# Tuning a nanobody against an Escherichia coli tail fiber assembly protein

Target, the tail fiber assembly protein: ENAWHLMEDHRGKTVWRLESGSALLITEPGPLPENVTEIKPDGEFCRWDGSSWFKDEAAEQAYRVSEAENKKRELIQEATNTINILQDAVDLNMATDDESALLPLWKKYRVLLNRTDTGNAPDIVWPESPSPDHHAG

Starting nanobody (VHH): EVQLVESGGGLVQAGGSLGLSCSASGLTSSPLYMGWYRQAPGKQREFVARILGSRLPFYADTVKGRFTISRDNAKNTVYLQMNSLKPEDTAVYYCSSQVSLDEEYWGQGTLVTVSS

Co-folded model of the target and the binder:
């Protein structure tokens, strides 16, 4: 066997992983890794078809639903924390008039959150929080 | 600083099972993907599995049907359940977190050894 060969040198090139589209800067001499392309994907959610990138709309929709489900869970938790504080004040006969008025509004908000269907993400009509300082997350 | 910490590696007999986990901390936004790569001695790092959000997994052909990836977004934790392990699965397994095409973080790896 010949012990000496010239090596390919691609150092400094950016290539893109076929399985994820993520960028990889080549820092070692030698042939390019398997499963990369020199063709940059045109945005997130692309899949490689063997010669080009195409948009994977099913994957994007699944991601949007997952994001909506996370937001729903966070909003329900925040509402629950607020309700528990208000409910304690009412139960102990320590509630101010404002707190007594807010409790049913927060309970209604949580009921509507639980009924919110995230399957049509991103086209979701979120219920409005009783607090003007709360923002959709 | 972003840190990914793998756990669960070890020695297992061929045909056995092993579960890996990876916890991410320091992330400022929820990553688009979390996943697993592996590197056997003398080989290039290769893709094993990744999950988009919490619900859409993708697998390398060599592990389909044997490995299952799952993710707990509330804990920023990804899991890899490896069943029907073969000696060829022996490698250091690396966790990855891909926030975007240009922003990706890696763990330090956990060794999995499958004896025949």
């Amino acid at each position: 066997e010949n012990a000496w060969h010239l090596m390919e040198d691609h150092r400094g090139k950016t290539v893109w992983r076929l399985e994820s589209g993520s960028a990889l800067l080549i820092t070692e001499p030698g042939p390019l890794p398997e499963n990369v392309t020199e063709i940059k994907p045109d945005g997130e959610f692309c899949r490689w078809d063997g010669s080009s990138w195409f948009k994977d709309e099913a994957a994007e929709q699944a991601y949007r639903v997952s994001e909506a489900e996370n937001k729903k869970r966070e909003l329900i938790q925040e509402a629950t924390n607020t309700i528990n504080i208000l409910q304690d004040a009412v139960d102990l006969n320590m509630a101010t008039d404002d707190e007594s008025a807010l409790l049913p509004l927060w309970k209604k908000y949580r009921v509507l959150l639980n009924r919110t269907d995230t399957g049509n993400a991103p086209d979701i009509v979120w219920p409005e929080s009783p607090s003007p300082d709360h923002h959709a997350g | 600083e972003v840190q990914l910490v793998e756990s669960g590696g070890g020695l297992v007999q061929a045909g056995g099972s092993l579960g890996l986990s990876c916890s991410a901390s320091g992330l400022t936004s929820s990553p688009l993907y979390m996943g697993w790569y592996r590197q056997a001695p003398g080989k290039q790092r290769e893709f094993v599995a990744r999950i988009l959000g919490s619900r859409l997994p993708f697998y390398a052909d060599t592990v389909k049907g044997r490995f299952t990836i799952s993710r707990d977004n509330a804990k920023n934790t990804v899991y890899l359940q490896m069943n029907s392990l073969k000696p060829e699965d022996t490698a250091v397994y690396y966790c990855s977190s891909q926030v975007s095409l240009d922003e990706e973080y890696w763990g330090q790896g956990t060794l999995v050894t499958v004896s025949s």

The site combined a target strand-and-loop patch (R17 to A23), a loop bearing E44 and F45, and a helical face running from A58 to R73. Numbering is sequential along each chain, without an antibody scheme. All structures and binding outcomes came from calculation, and none was measured. The starting nanobody served as the first working design.

## Round 1: E104Y

In CDR3, E104 formed a salt bridge with target R17 and a hydrogen bond to S22. Tyrosine was predicted to be strongly deleterious and was dropped. The variant could not be placed reliably, probably because a bulky, neutral ring cannot replace the carboxylate's charge pairing.

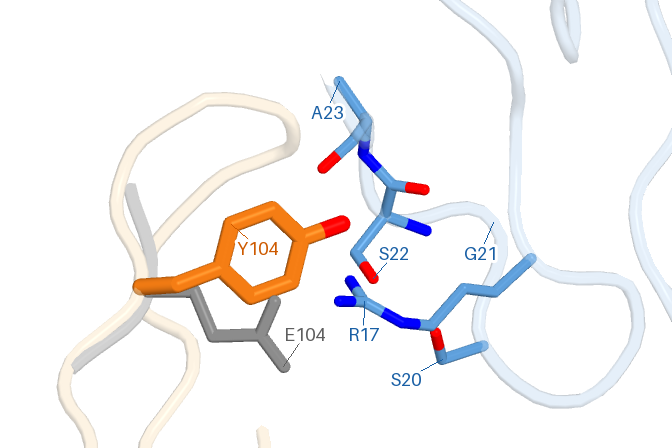
E104Y, overlaid on the earlier pose near target R17 and S22, with the old side chain gray, the new orange and target residues blue. In every panel, a dashed line is a polar contact in that particular model; some don't hold up in repeat predictions, and the text doesn't count them.

## Round 2: L32F+S54G+F58A+L101A

Binder L32 (CDR1) lay against target E44, F45 and Y63. In CDR2, S54 hydrogen-bonded to target S66, and F58 grazed R47. Binder L101 (CDR3) nestled among target G21, P41, G43 and E44, its backbone bonding to A23 and E44.

The set ranked far lower and was discarded. No dependable complex emerged. Trimming L101 may have left a cavity, but no change was isolated.

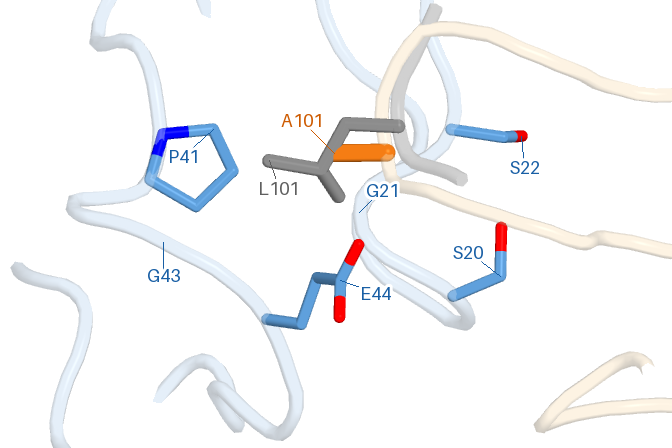
L101A among target G21, P41, G43 and E44.

## Round 3: S54E

Binder S54 hydrogen-bonded to target S66 through both backbone and side chain. Glutamate was predicted to be neutral, so serine stayed. E54 only brushed target N70, suggesting that the serine's bonds contributed little overall.

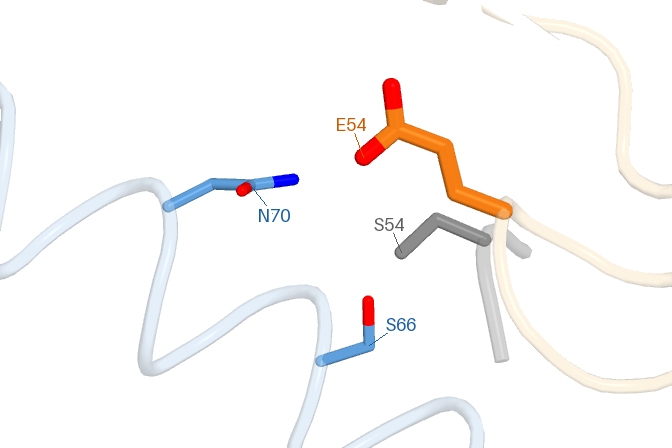
S54E beside target S66 and N70.

## Round 4: R55G

R55, in CDR2, made a salt bridge with target E69. The calculation strongly disfavored glycine, which was not kept. With no trustworthy pose, the cause was unclear: glycine removes the side chain's interactions and can also loosen a loop.

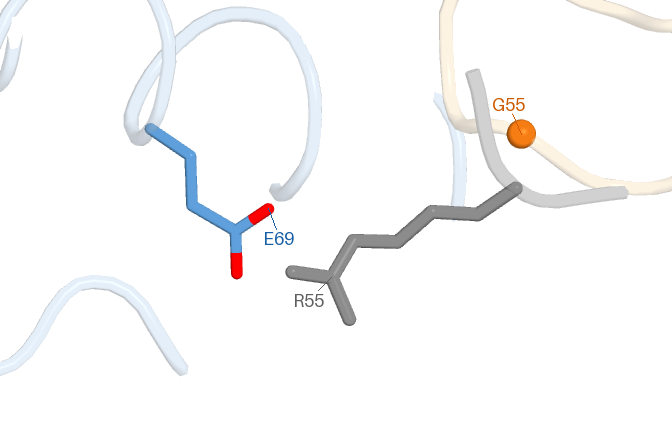
R55G, overlaid on the earlier pose near target E69.

## Round 5: S30N+L52V+S54Q+F58D

Binder S30 (CDR1) had no lasting contact, while L52 (CDR2) rested on target F45, A59 and Y63. Binder S54 bonded to target S66, and F58 skimmed R47. The combination was predicted to be beneficial and became the working design.

N30 lay against target Y63, bonded to it through the backbone, and hydrogen-bonded to S66, which Q54 had released. V52 added target A62 to its neighbors, and D58 formed a salt bridge with target R47. Elsewhere, binder Y33, L56 and A74 gained contact with target F45, A58 and R73, respectively, while Y37 left R17 and E19. A closer fit along the helix may explain the gain, though this round could not apportion credit.

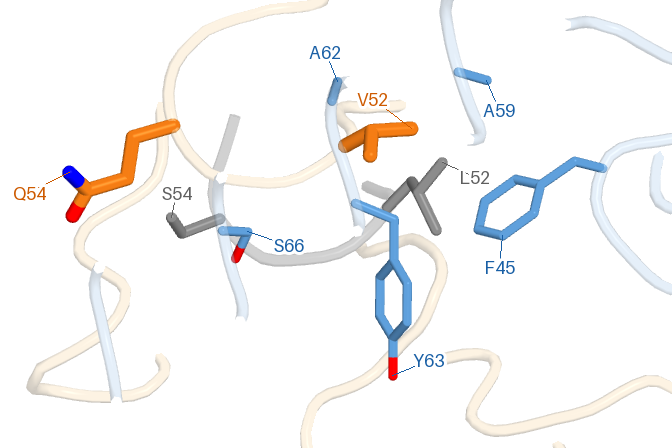
L52V and S54Q near target F45, A59, A62, Y63 and S66.

## Round 6: N30I+L32Y+R55W+L101Y

Binder N30 engaged target Y63 and S66, and L32 touched E44, F45 and Y63. Binder R55 no longer had a steady partner, while L101 sat among target G21, P41, G43 and E44. This variant ranked lower and was set aside.

I30 held target Y63 and reached N70 but lost the S66 bond. Y32 lost target Y63, Y101 retained only E44, and W55 barely reached E69. Binder V52 also slipped off target F45. The tyrosines may have been too large for spaces that suited leucine.

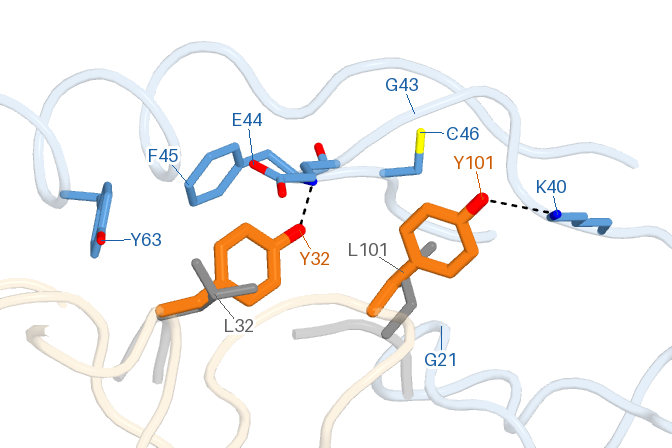
L101Y and L32Y around target G21, G43, E44, F45 and Y63.

## Round 7: E104S

Binder E104 still paired with target R17 and S22. Serine was strongly disfavored by the calculation and rejected, with no convincing binding mode. Both a small and a large neutral replacement had now fared badly, pointing to a need for glutamate's charge and reach.

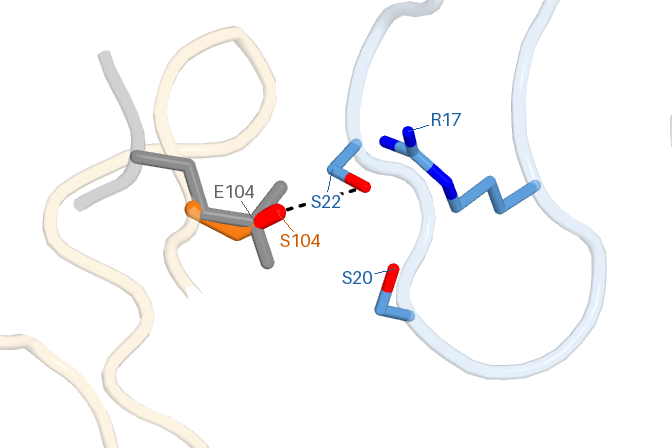
E104S beside target R17, S20 and S22.

## Round 8: V52L

Binder V52 contacted target F45, A59, A62 and Y63. Restoring leucine was predicted to be deleterious, so valine remained.

L52 kept only target F45 and Y63. Binder N30 lost its hold on target Y63 and S66, although L101 regained a backbone bond to E44. The shorter valine apparently let the nanobody settle against the helix, with benefits extending to CDR1.

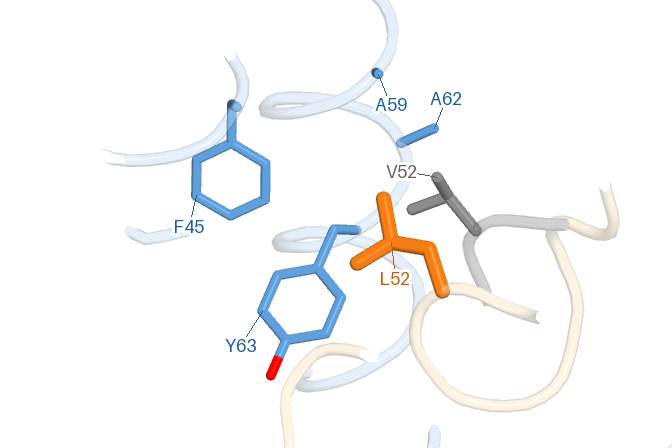
V52L against target F45, A59, A62 and Y63.

## Round 9: N30L+L32N+Y33N+D58E

Binder N30 bonded to target Y63 and S66, L32 touched E44, F45 and Y63, Y33 leaned on F45, and D58 paired with R47. The variant ranked much lower and was abandoned. Its placement was uncertain. Small polar amides at 32 and 33 may have covered the target's aromatic patch poorly, though the other changes could have contributed.

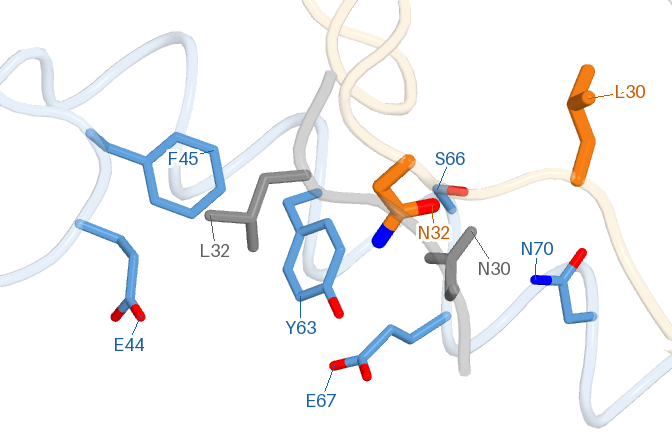
L32N and N30L, overlaid on the earlier pose near target F45, Y63 and S66.

## Round 10: R50I

In CDR2, R50 hydrogen-bonded to the backbone of target E19 but lay near the like-charged target R47. Isoleucine was favored by the calculation and entered the working design.

I50 packed against target E19. Binder Y37 recovered its contact with target R17 and its bond to E19, and Y33 reached S20, while Q98 lost a bond to the S20 backbone. Relieving repulsion and improving packing probably outweighed the lost hydrogen bonds.

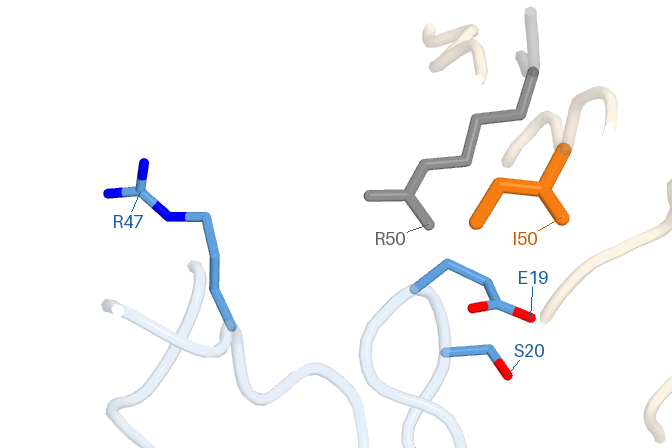
R50I near target E19, S20 and R47.

## Round 11: Y33L

Binder Y33 now spanned target S20 and F45. Leucine was predicted to be highly deleterious and was not adopted. The model found no reliable arrangement, perhaps because leucine lacks the length and flat ring to bridge these two parts of the site.

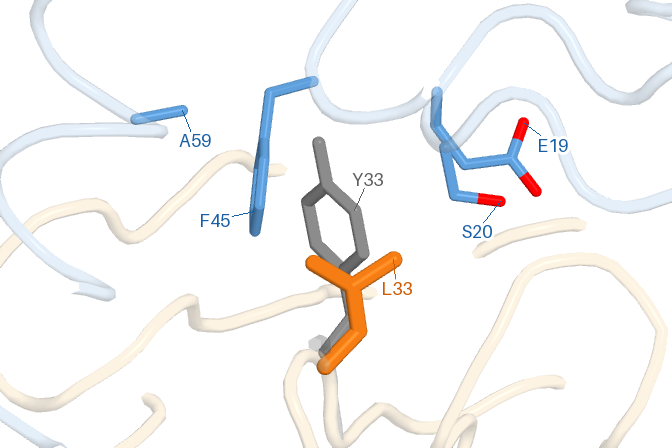
Y33L, overlaid on the earlier pose near target S20 and F45.

## Round 12: Y33F+I50L+R55L+D102Y

Binder Y33 touched target S20 and F45, and I50 touched E19. Binder R55 and D102 (CDR3) only grazed target V65 and A23, respectively. The set ranked far lower and was dropped, lacking a credible pose. Even the conservative changes at 33 and 50 may have disturbed the fit, but their effects could not be separated from the others.

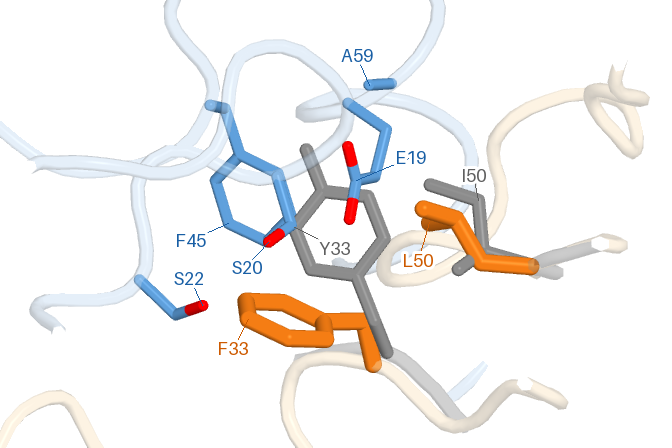
Y33F and I50L, overlaid on the earlier pose near target E19, S20 and F45.

## Round 13: N30S

Binder N30 lay against target Y63 and E67, bonding to Y63 and S66. The calculation strongly disfavored a return to serine, so asparagine stayed. No well-defined complex resulted. Serine is probably too short to replace the amide, and since the starting design tolerated it, the dependence seems to have arisen with the other retained changes.

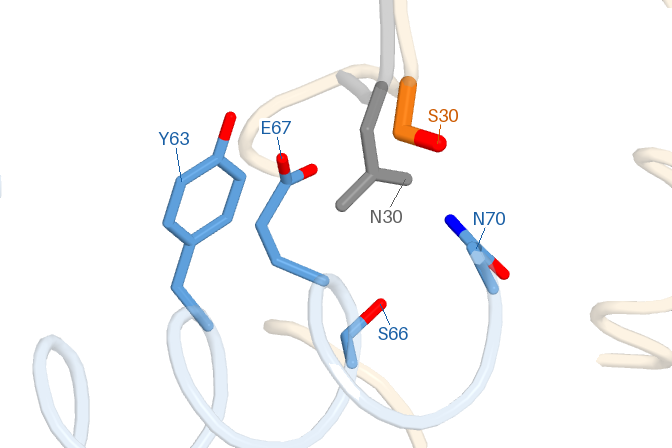
N30S, overlaid on the earlier pose near target Y63, S66 and E67.

## Round 14: P31I+Y33S+R55N+Q98P

Binder P31 (CDR1) and R55 lightly touched target Y63 and V65, respectively, while Y33 covered S20 and F45. Binder Q98 (CDR3) bonded to target S20 and rested on S22. The combination was predicted to be severely deleterious and was discarded. It gave no dependable pose. Losing the ring at 33 or moving prolines within the loops could each be responsible.

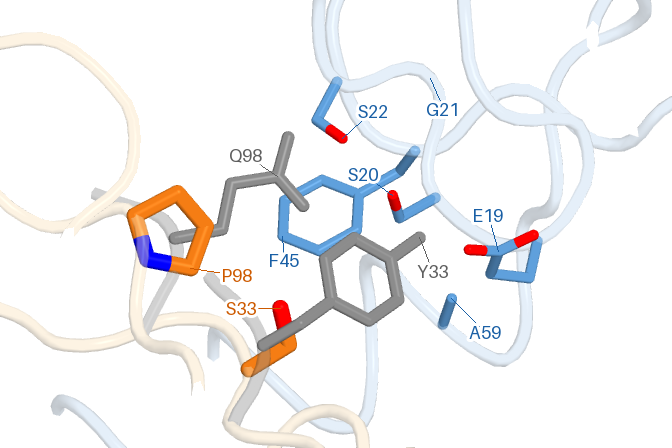
Q98P and Y33S, overlaid on the earlier pose near target S20, S22 and F45.

## Round 15: R55W

Binder R55 had only a glancing contact with target V65. Tryptophan ranked much lower and was rejected, with no secure placement. The contacts did not explain so large a drop, particularly as the round 6 variant had kept a pose with W55.

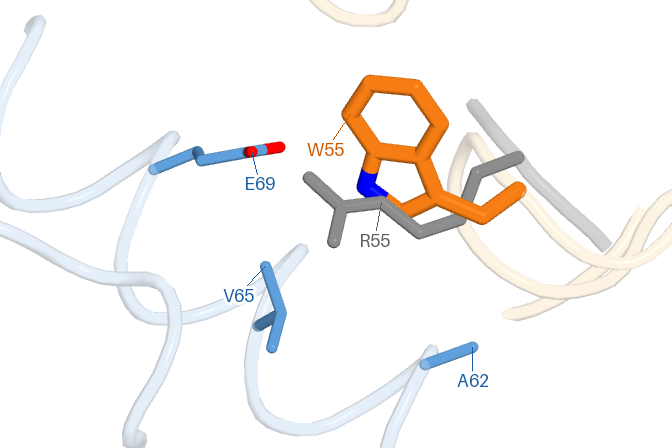
R55W, overlaid on the earlier pose near target A62, V65 and E69.

## The final design

The best design came from round 10 and carried S30N+R50I+L52V+S54Q+F58D. It ranked far higher than the start, with a confidently predicted interface.

Final sequence: EVQLVESGGGLVQAGGSLGLSCSASGLTSNPLYMGWYRQAPGKQREFVAIIVGQRLPDYADTVKGRFTISRDNAKNTVYLQMNSLKPEDTAVYYCSSQVSLDEEYWGQGTLVTVSS

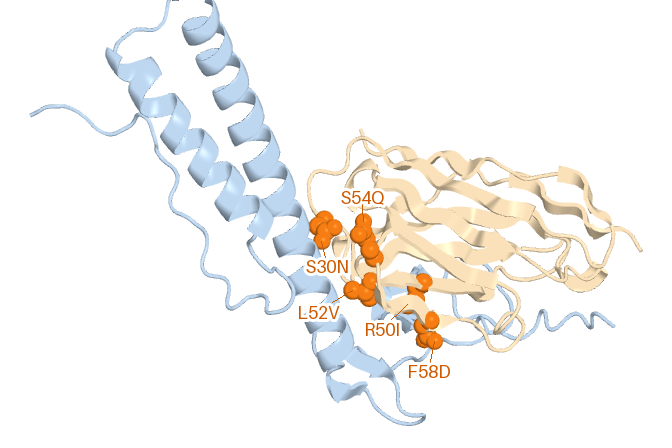
The final complex, with the target pale blue, the binder pale orange and side chains differing from the start as orange spheres.

## What this target wants

Single changes gave the clearest evidence. The predictions favor glutamate at binder 104 facing target R17, asparagine at 30 beside Y63 and S66, and tyrosine at 33 across S20 and F45. They also favor compact, branched hydrophobic side chains in CDR2: valine at 52 against the helix and isoleucine at 50 against target E19.

Binder L32 and L101 also carried the modelled interface, although they were changed only in combinations. Binder L56 on the helix and framework Y37, F47 and W106 around target R17 and E19 added contacts that went untested. Position 54 appeared tolerant.

The predictions argue against neutral replacements at binder 104, smaller side chains at 30 or 33, leucine at 52, and arginine at 50 near target R47. They also favor keeping binder R55, which was sensitive to replacement despite its slight final contact.